The target was a phosphohistidine phosphatase from Neptunomonas, possibly a single domain of the protein: MLILMRHGEAGWDASSDRERVLTEAGIAYIDRQITHYQQSLLSIEKIISSSYARAKQTASQVHSIIPEAQWVIDDRWSPDAPLSDAIAALEEHWVDNLLVVTHQPLIGYAVPFLAEGVVHTPEPLLPGQLVVLDLLWPASASAIRLSL

The starting binder was an antibody Fv: VH: DVQLQESGPSLVKPSQTLSLTCSVTGDSISSKFWSWIRKFPGNRLEYMGFVQNPRNIYYNPSLKSRISITRDTSKNQYYLDLNSVTTEDTATYYCANRPLEYWGQGTLVTVSA VL: DIVLTQSPATLSVTPGNSVSLSCRASQSVGTSLHWYQQKSHESPRLLIKYASKSVSGIPSRFSGSGSGTDFTLSINSVETEDFGMYFCQQSLGKLLTFGGGTKLEIK

The two are predicted to dock like this:
């Protein structure tokens, strides 16, 4: 199982994009997402996030309910990373139950690539939204989207 | 230790383009947000927008596409262009970082025939 | 746009007395509200960040309080160098907005 999650809503009261932090509303929404998807999130063995403050904050909120999960920082899942680098990061860190906390537009390319093998335009995901994928290995059209 | 300094003309004729430069010292402008603000006669402050890079720029909707904010990282400068100015654009113009902790000294620009 | 309304527009005070300046937001900004001082011919100076957090180099007689829509800047024992304009500014989104200002003047 792979879960791809976009970081929560972040503010603009920062000196750089890397330093943008979650809003109060963003934090609250991530708490609701954690409650709604708790059964899937409790099974996660490893979390990958980018080094961006908003991704680390989102990953940290999820990690608080699964403190035994390994947490890895990998900027191949940063906002401007090419999809090929992001897939290589999945291959390197692969475990049966993996969560990635990342950014638009990269997440929007990754989901349809893994599920349908399509890379035309990024699928829209809102801040804090996630997609649950059933797959054995991260390759083109290798995944089934799960409804939870 | 960041310092910002505005430069440009103090007088601009109506219908022309107002062009200002902000020179930044003590930090690189790369990867950070850099702002323009103006203060009208009567002490009203207006946030004009910011630039980080060519793909991450924000303009105040009230300026209705008259505004352009650009940068040159090799000179460590960023720029304001305001097109089709009127006498209502007379103001003191400031450059600043975001979250508006470091400000330039300001430059008064008068729009007059 | 988030509108910030400052009151009073002018505040006359005798040095040594304490004052409070009000800022009200048209919608909640949480604690994303900041206070500036501007004296004649000077750039704005940040006094208080995030409603109540101190700024290095600012005298301790300046303090801030509030959250949501109602905010207060307090100046304990006003000094002669404190006279000038005071602005609030919100930072909730990409568009920053400022209050109309309060002029602090000698009584």
């Amino acid at each position: 199982m792979l879960i791809l999650m976009r970081h929560g809503e972040a503010g603009w009261d920062a000196s750089s994009d890397r330093e943008r932090v979650l809003t109060e509303a963003g934090i609250a929404y991530i708490d609701r997402q954690i409650t709604h998807y708790q059964q899937s999130l409790l099974s996660i063995e490893k979390i990958i996030s980018s080094s961006y403050a908003r991704a680390k904050q989102t990953a940290s909120q999820v990690h608080s309910i699964i403190p035994e999960a390994q947490w890895v920082i990998d900027d191949r899942w940063s906002p401007d990373a090419p999809l090929s680098d992001a897939i290589a990061a999945l291959e390197e860190h692969w475990v049966d139950n993996l969560l990635v906390v990342t950014h638009q537009p990269l997440i929007g390319y990754a989901v349809p690539f893994l599920a349908e093998g399509v890379v035309h335009t990024p699928e829209p995901l809102l801040p804090g939204q996630l997609v649950v994928l059933d797959l054995l290995w991260p390759a083109s059209a290798s995944a089934i989207r799960l409804s939870l | 230790d960041v310092q910002l300094q505005e430069s440009g003309p103090s007088l601009v004729k109506p219908s022309q383009t107002l062009s200002l430069t902000c020179s930044v010292t003590g930090d690189s402008i790369s990867s950070k947000f850099w702002s323009w603000i103006r203060k009208f006669p009567g002490n009203r402050l207006e946030y004009m927008g910011f630039v980080q890079n060519p793909r991450n720029i924000y303009y105040n909707p009230s300026l209705k596409s008259r505004i352009s904010i650009t940068r040159d990282t090799s000179k460590n400068q960023y720029y304001l262009d305001l097109n089709s100015v009127t006498t209502e654009d007379t103001a003191t113009y400031y450059c600043a970082n975001r979250p508006l902790e470091y400000w330039g000294q300001g430059t008064l620009v008068t729009v007059s025939a | 746009d988030i509108v910030l309304t400052q009151s009073p527009a002018t505040l006359s005070v005798t040095p040594g007395n304490s004052v409070s300046l009000s800022c009200r937001a048209s919608q909640s900004v949480g604690t994303s509200l900041h206070w500036y001082q501007q004296k004649s011919h000077e750039s704005p100076r940040l006094l208080i960040k995030y409603a109540s957090k101190s700024v290095s180099g600012i005298p301790s007689r300046f303090s801030g309080s509030g959250s949501g829509t109602d905010f207060t800047l307090s100046i304990n024992s006003v000094e002669t160098e404190d006279f000038g304009m005071y602005f609030c500014q919100q930072s909730l989104g990409k568009l920053l907005t400022f209050g109309g200002g309060t002029k602090l003047e000698i009584k």

The site was an exposed stretch of the target, a loop running from W12 through S16 together with nearby D17 and R20. HC and LC mark the antibody's heavy and light chains, each numbered sequentially, and residues without either prefix belong to the target. At the start, HC F50, HC R98 and LC K94 surrounded the indole of W12, LC Y50 and LC S91 hydrogen-bonded to D13, and HC F33 lay along the site. All structures and outcomes here were predicted by computer, and none was tested experimentally.

The first trial, HC Q52F, scored far below the starting design. The glutamine, in CDR-H2, had only grazed D17, and with phenylalanine the complex could not be modelled reliably. A rigid aromatic ring may have been too bulky here, and it offered no polar group to the neighbouring target residues.

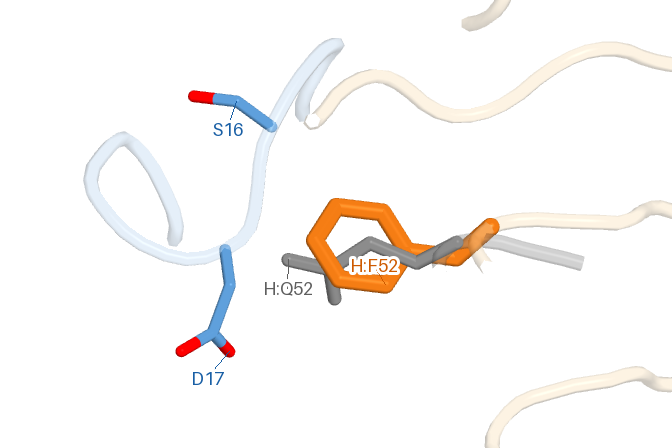
HC Q52F near target S16 and D17, with the old side chain in gray, the new one in orange and target residues in blue. Dashes in these pictures mark polar contacts in a single prediction; only those that persist from model to model count as bonds in the text.

LC Y50K, in CDR-L2, made a poorer predicted binder than the start. The tyrosine had rested against D13 and hydrogen-bonded to both its side chain and its backbone. The lysine variant had no dependable pose. Although a positive charge might seem a natural partner for aspartate, a flexible lysine probably could not replace a ring that supplied surface and a well-placed hydroxyl together.

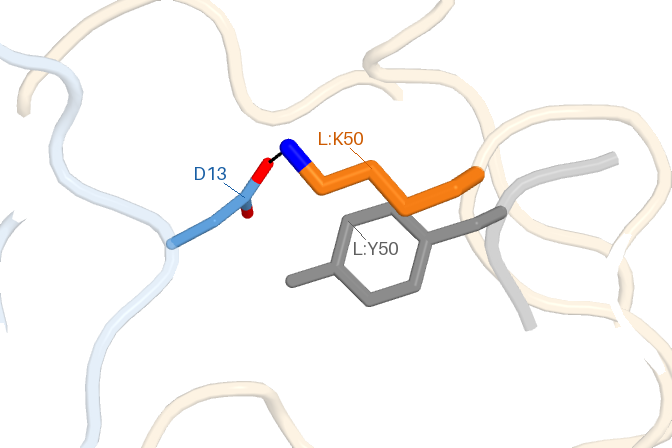
LC Y50K beside target D13.

With LC S91G, in CDR-L3, the design scored far above the start. The serine had touched D13 and hydrogen-bonded to it, whereas glycine only brushed W12 and D13. New hydrogen bonds formed nearby, however, from LC H34 to D13 and between the backbones of LC L92 and W12. Removing the side chain apparently let the target loop settle more favorably against the light chain, which shows that a residue can make a hydrogen bond and still obstruct a better arrangement. The edit was carried forward.

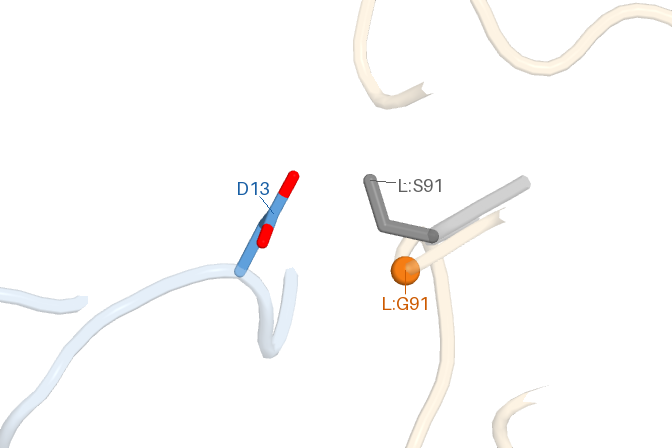
LC S91G beside target D13.

HC N56L gave a better predicted binder than the best design so far and was also kept. Asparagine at this CDR-H2 position had hardly reached W12 or D17, while leucine packed against both. A nonpolar side chain of similar size plausibly filled this edge of the interface better than an amide with no hydrogen bond to the target.

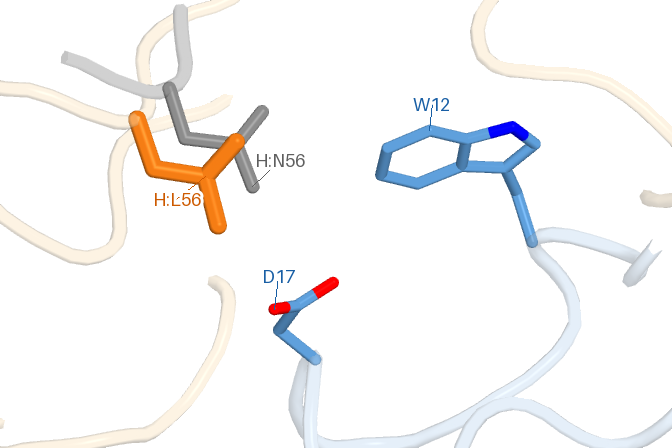
HC N56L with target W12 and D17.

The next trial, HC F33L, scored below the best design so far. In CDR-H1, the phenylalanine had by now spread across W12, A14, S15, S16, D17 and R20. Leucine retained the backbone hydrogen bond to S15 but packed only on S15 and S16, and HC P99 lost its contact with A14. A new salt bridge between HC R55 and D80 did not compensate. The position seemed to need the breadth of a ring as well as hydrophobicity.

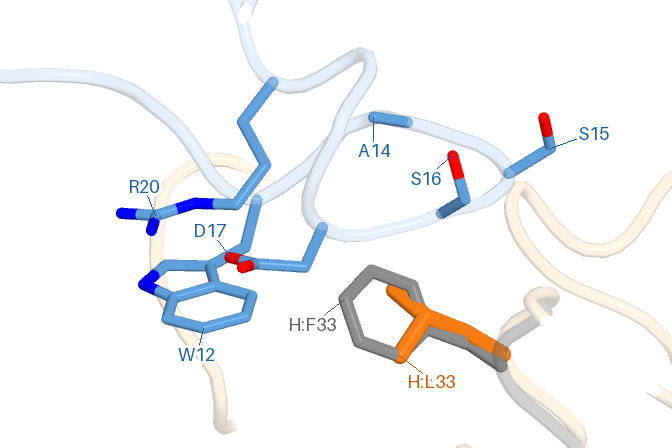
HC F33L with target W12, A14, S15, S16, D17 and R20.

HC F33S produced a far poorer predicted binder than the phenylalanine design. No reliable pose emerged, so its contacts could not be read. Serine could in principle make the same backbone hydrogen bond, and the decline from phenylalanine to leucine to serine suggested that side-chain surface was what mattered.

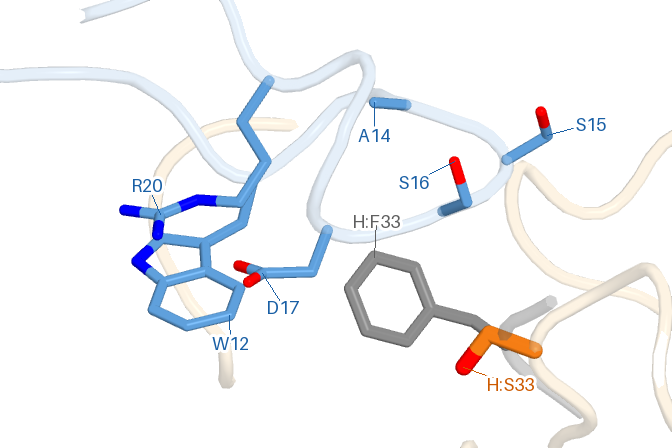
HC F33S, overlaid on the earlier design's pose, with target W12, A14, S15, S16, D17 and R20.

HC S31P scored about level with the best design so far and was not adopted. Serine and proline alike made only glancing contact with S16, although the packing of HC P99 on A14 was lost. This peripheral part of CDR-H1 appeared to tolerate a stiffer backbone without profiting from it.

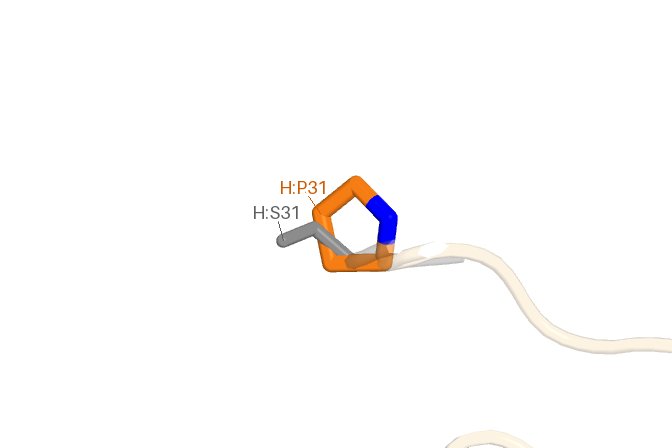
HC S31P, with no target residue close enough to be drawn.

The edit HC F50Y, in CDR-H2, left the design a poorer predicted binder. Either ring packed on W12, but with tyrosine the contacts of HC F33 with A14, HC L56 with W12 and LC H34 with D13 disappeared. The added hydroxyl found no hydrogen-bonding partner on the target and may have nudged the loop out of its seat. Even a conservative edit can be felt across both chains.

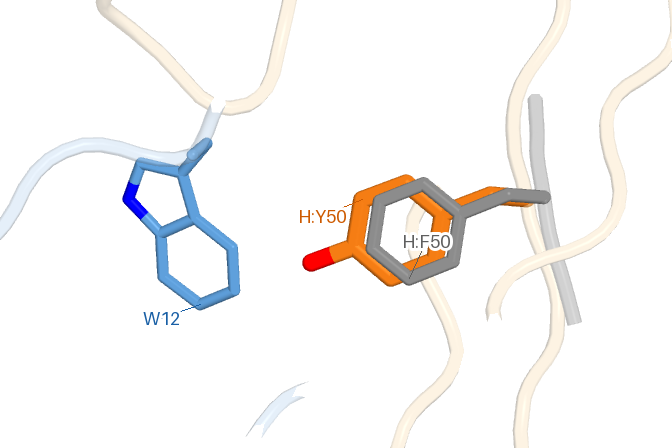
HC F50Y against target W12.

HC L56I made little difference to the score, and leucine stayed. Isoleucine kept the packing on D17 but not on W12. Elsewhere, LC H34 stopped packing on D13 and the salt bridge from HC R55 to D80 appeared. Either branched hydrocarbon seemed to serve, suggesting that the earlier gain at this position did not depend on touching W12.

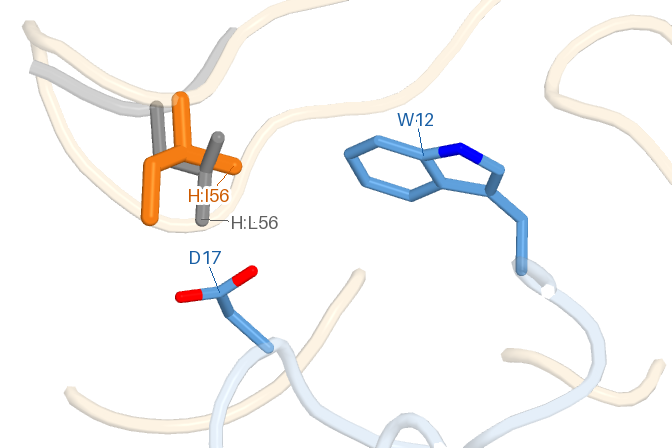
HC L56I with target W12 and D17.

LC G93A scored above the best design so far and took its place. Like the glycine before it, this CDR-L3 alanine scarcely touched W12. The differences lay elsewhere: HC R98 gained packing on W12, HC L56 lost it, and HC R55 paired with D80. Alanine may have steadied CDR-L3 by narrowing its backbone freedom, though direct contacts did not explain the gain. The salt bridge was a doubtful cause, having also appeared in variants that did not improve.

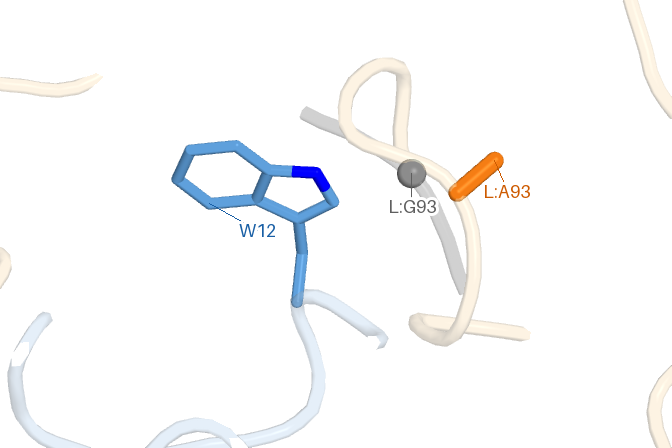
LC G93A near target W12.

HC P99W, in CDR-H3, scored far below the new best design. Proline had fitted against A14 and S15, and the tryptophan variant could not be placed on the target with confidence. The large indole probably had no room there, and losing proline's constraint may also have reshaped this short antibody loop.

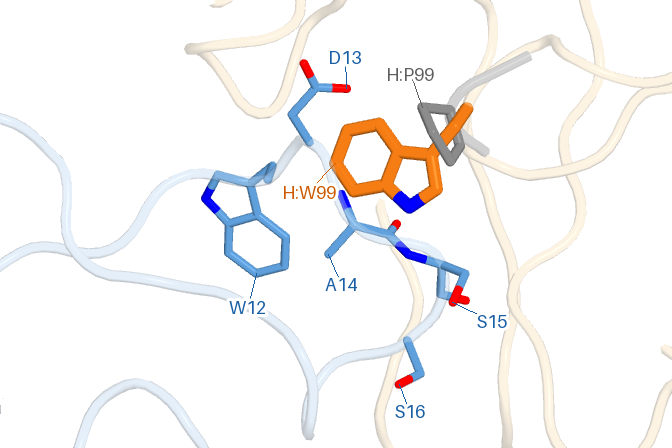
HC P99W, overlaid on the earlier design's pose, with target W12 through S16.

A trial of LC L92N yielded a poorer predicted binder. Leucine had packed on T23 while its backbone hydrogen-bonded to that of W12. Asparagine did neither, merely skimming G11, W12 and T23, and HC R98 lost its packing on W12. The nonpolar contact with T23 may have held this part of CDR-L3 in register, since a backbone bond can depend on the side chain that positions it.

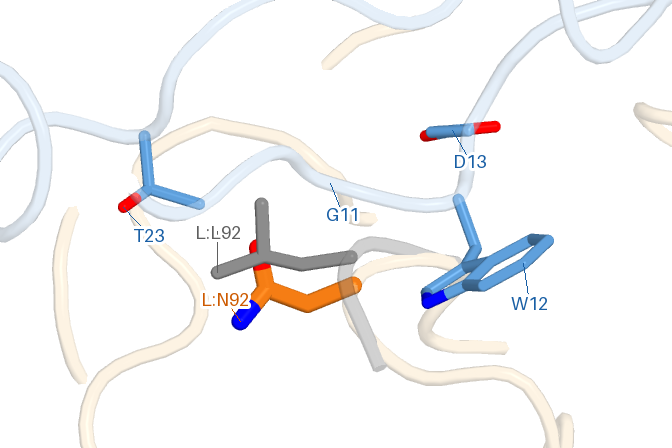
LC L92N with target G11, W12, D13 and T23.

LC S32T, in CDR-L1, scored below the best design so far. Threonine still touched D13 but lost the hydrogen bond that serine had made to it. LC Y50 picked up a hydrogen bond to the D13 side chain, and HC P99 shifted its packing from S15 to D13, without making up the loss. The extra methyl group likely prevented the hydroxyl from pointing at the carboxylate.

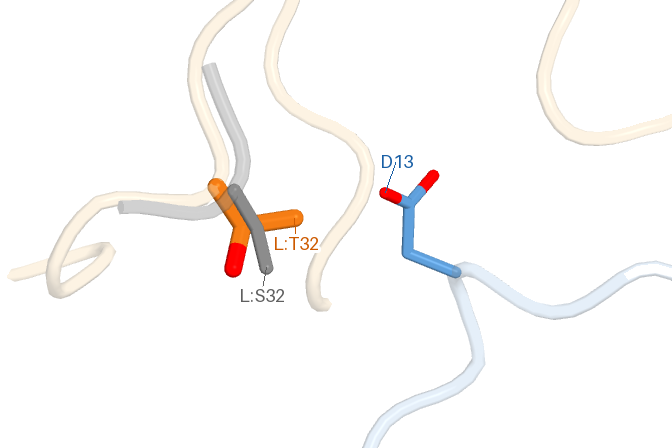
LC S32T beside target D13.

HC Q52L was likewise a poorer predicted binder. In the best design so far, the glutamine had come to hydrogen-bond with the backbone of D17. Leucine, which has no polar side-chain atoms, made only faint contact there. Together with the phenylalanine result, this suggested that the position suited a slender polar side chain.

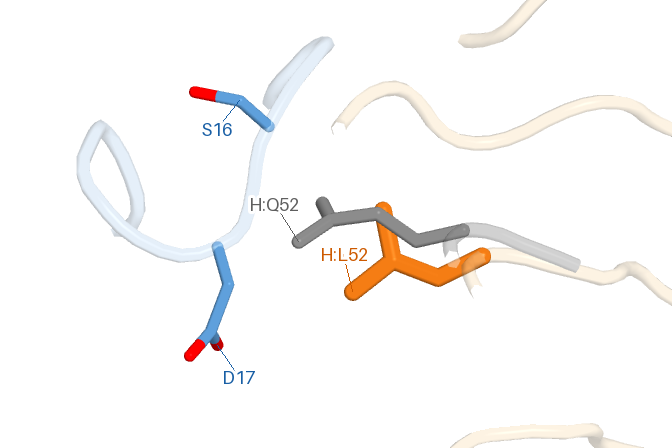
HC Q52L near target S16 and D17.

With HC S31D the score was essentially unchanged, and serine was retained. Aspartate made the same marginal contact with S16. As with proline, the side chain probably lay too far from the target to matter.

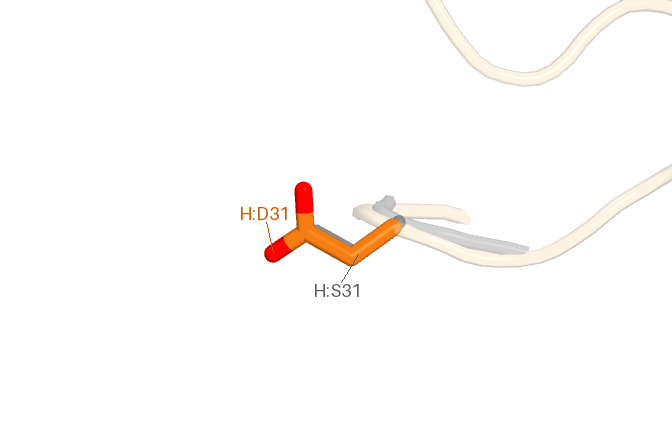
HC S31D, with no target residue near enough to be shown.

The best design overall carried HC N56L, LC S91G and LC G93A. It was a far better predicted binder than the start, with a confidently modelled interface: VH: DVQLQESGPSLVKPSQTLSLTCSVTGDSISSKFWSWIRKFPGNRLEYMGFVQNPRLIYYNPSLKSRISITRDTSKNQYYLDLNSVTTEDTATYYCANRPLEYWGQGTLVTVSA VL: DIVLTQSPATLSVTPGNSVSLSCRASQSVGTSLHWYQQKSHESPRLLIKYASKSVSGIPSRFSGSGSGTDFTLSINSVETEDFGMYFCQQGLAKLLTFGGGTKLEIK

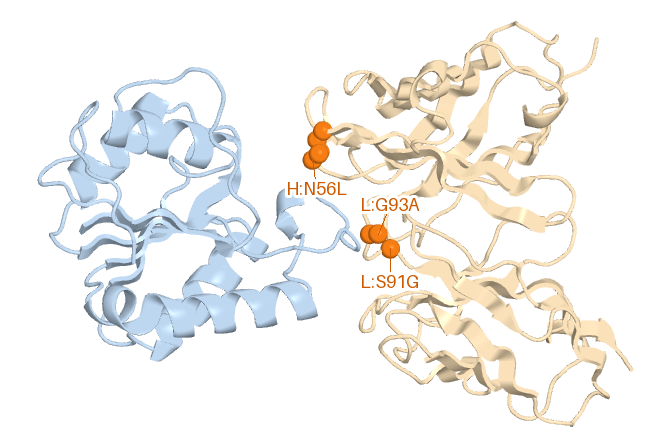
The final complex, with the target in pale blue, the binder in pale orange and the side chains that differ from the start as orange spheres.

The predictions favored a binder closely fitted to the target loop around W12 and D13. W12 was enclosed by HC F50, HC R98 and LC K94, with phenylalanine preferred to tyrosine at HC 50. D13 took hydrogen bonds from LC S32 and LC H34 at its side chain, and from LC Y50 and LC G91 at its backbone. CDR-L3 did best with glycine at LC 91 to make room, leucine at LC 92 against T23, and alanine at LC 93. The rest of the site favored a broad ring at HC 33, a compact proline at HC 99, a polar glutamine at HC 52 and a branched nonpolar residue at HC 56, while HC 31 was indifferent to the edits tried. The predictions argued against adding bulk close to the loop, shrinking the ring at HC 33, removing the amide at HC 52, and trading a fitted contact with D13 for charge alone.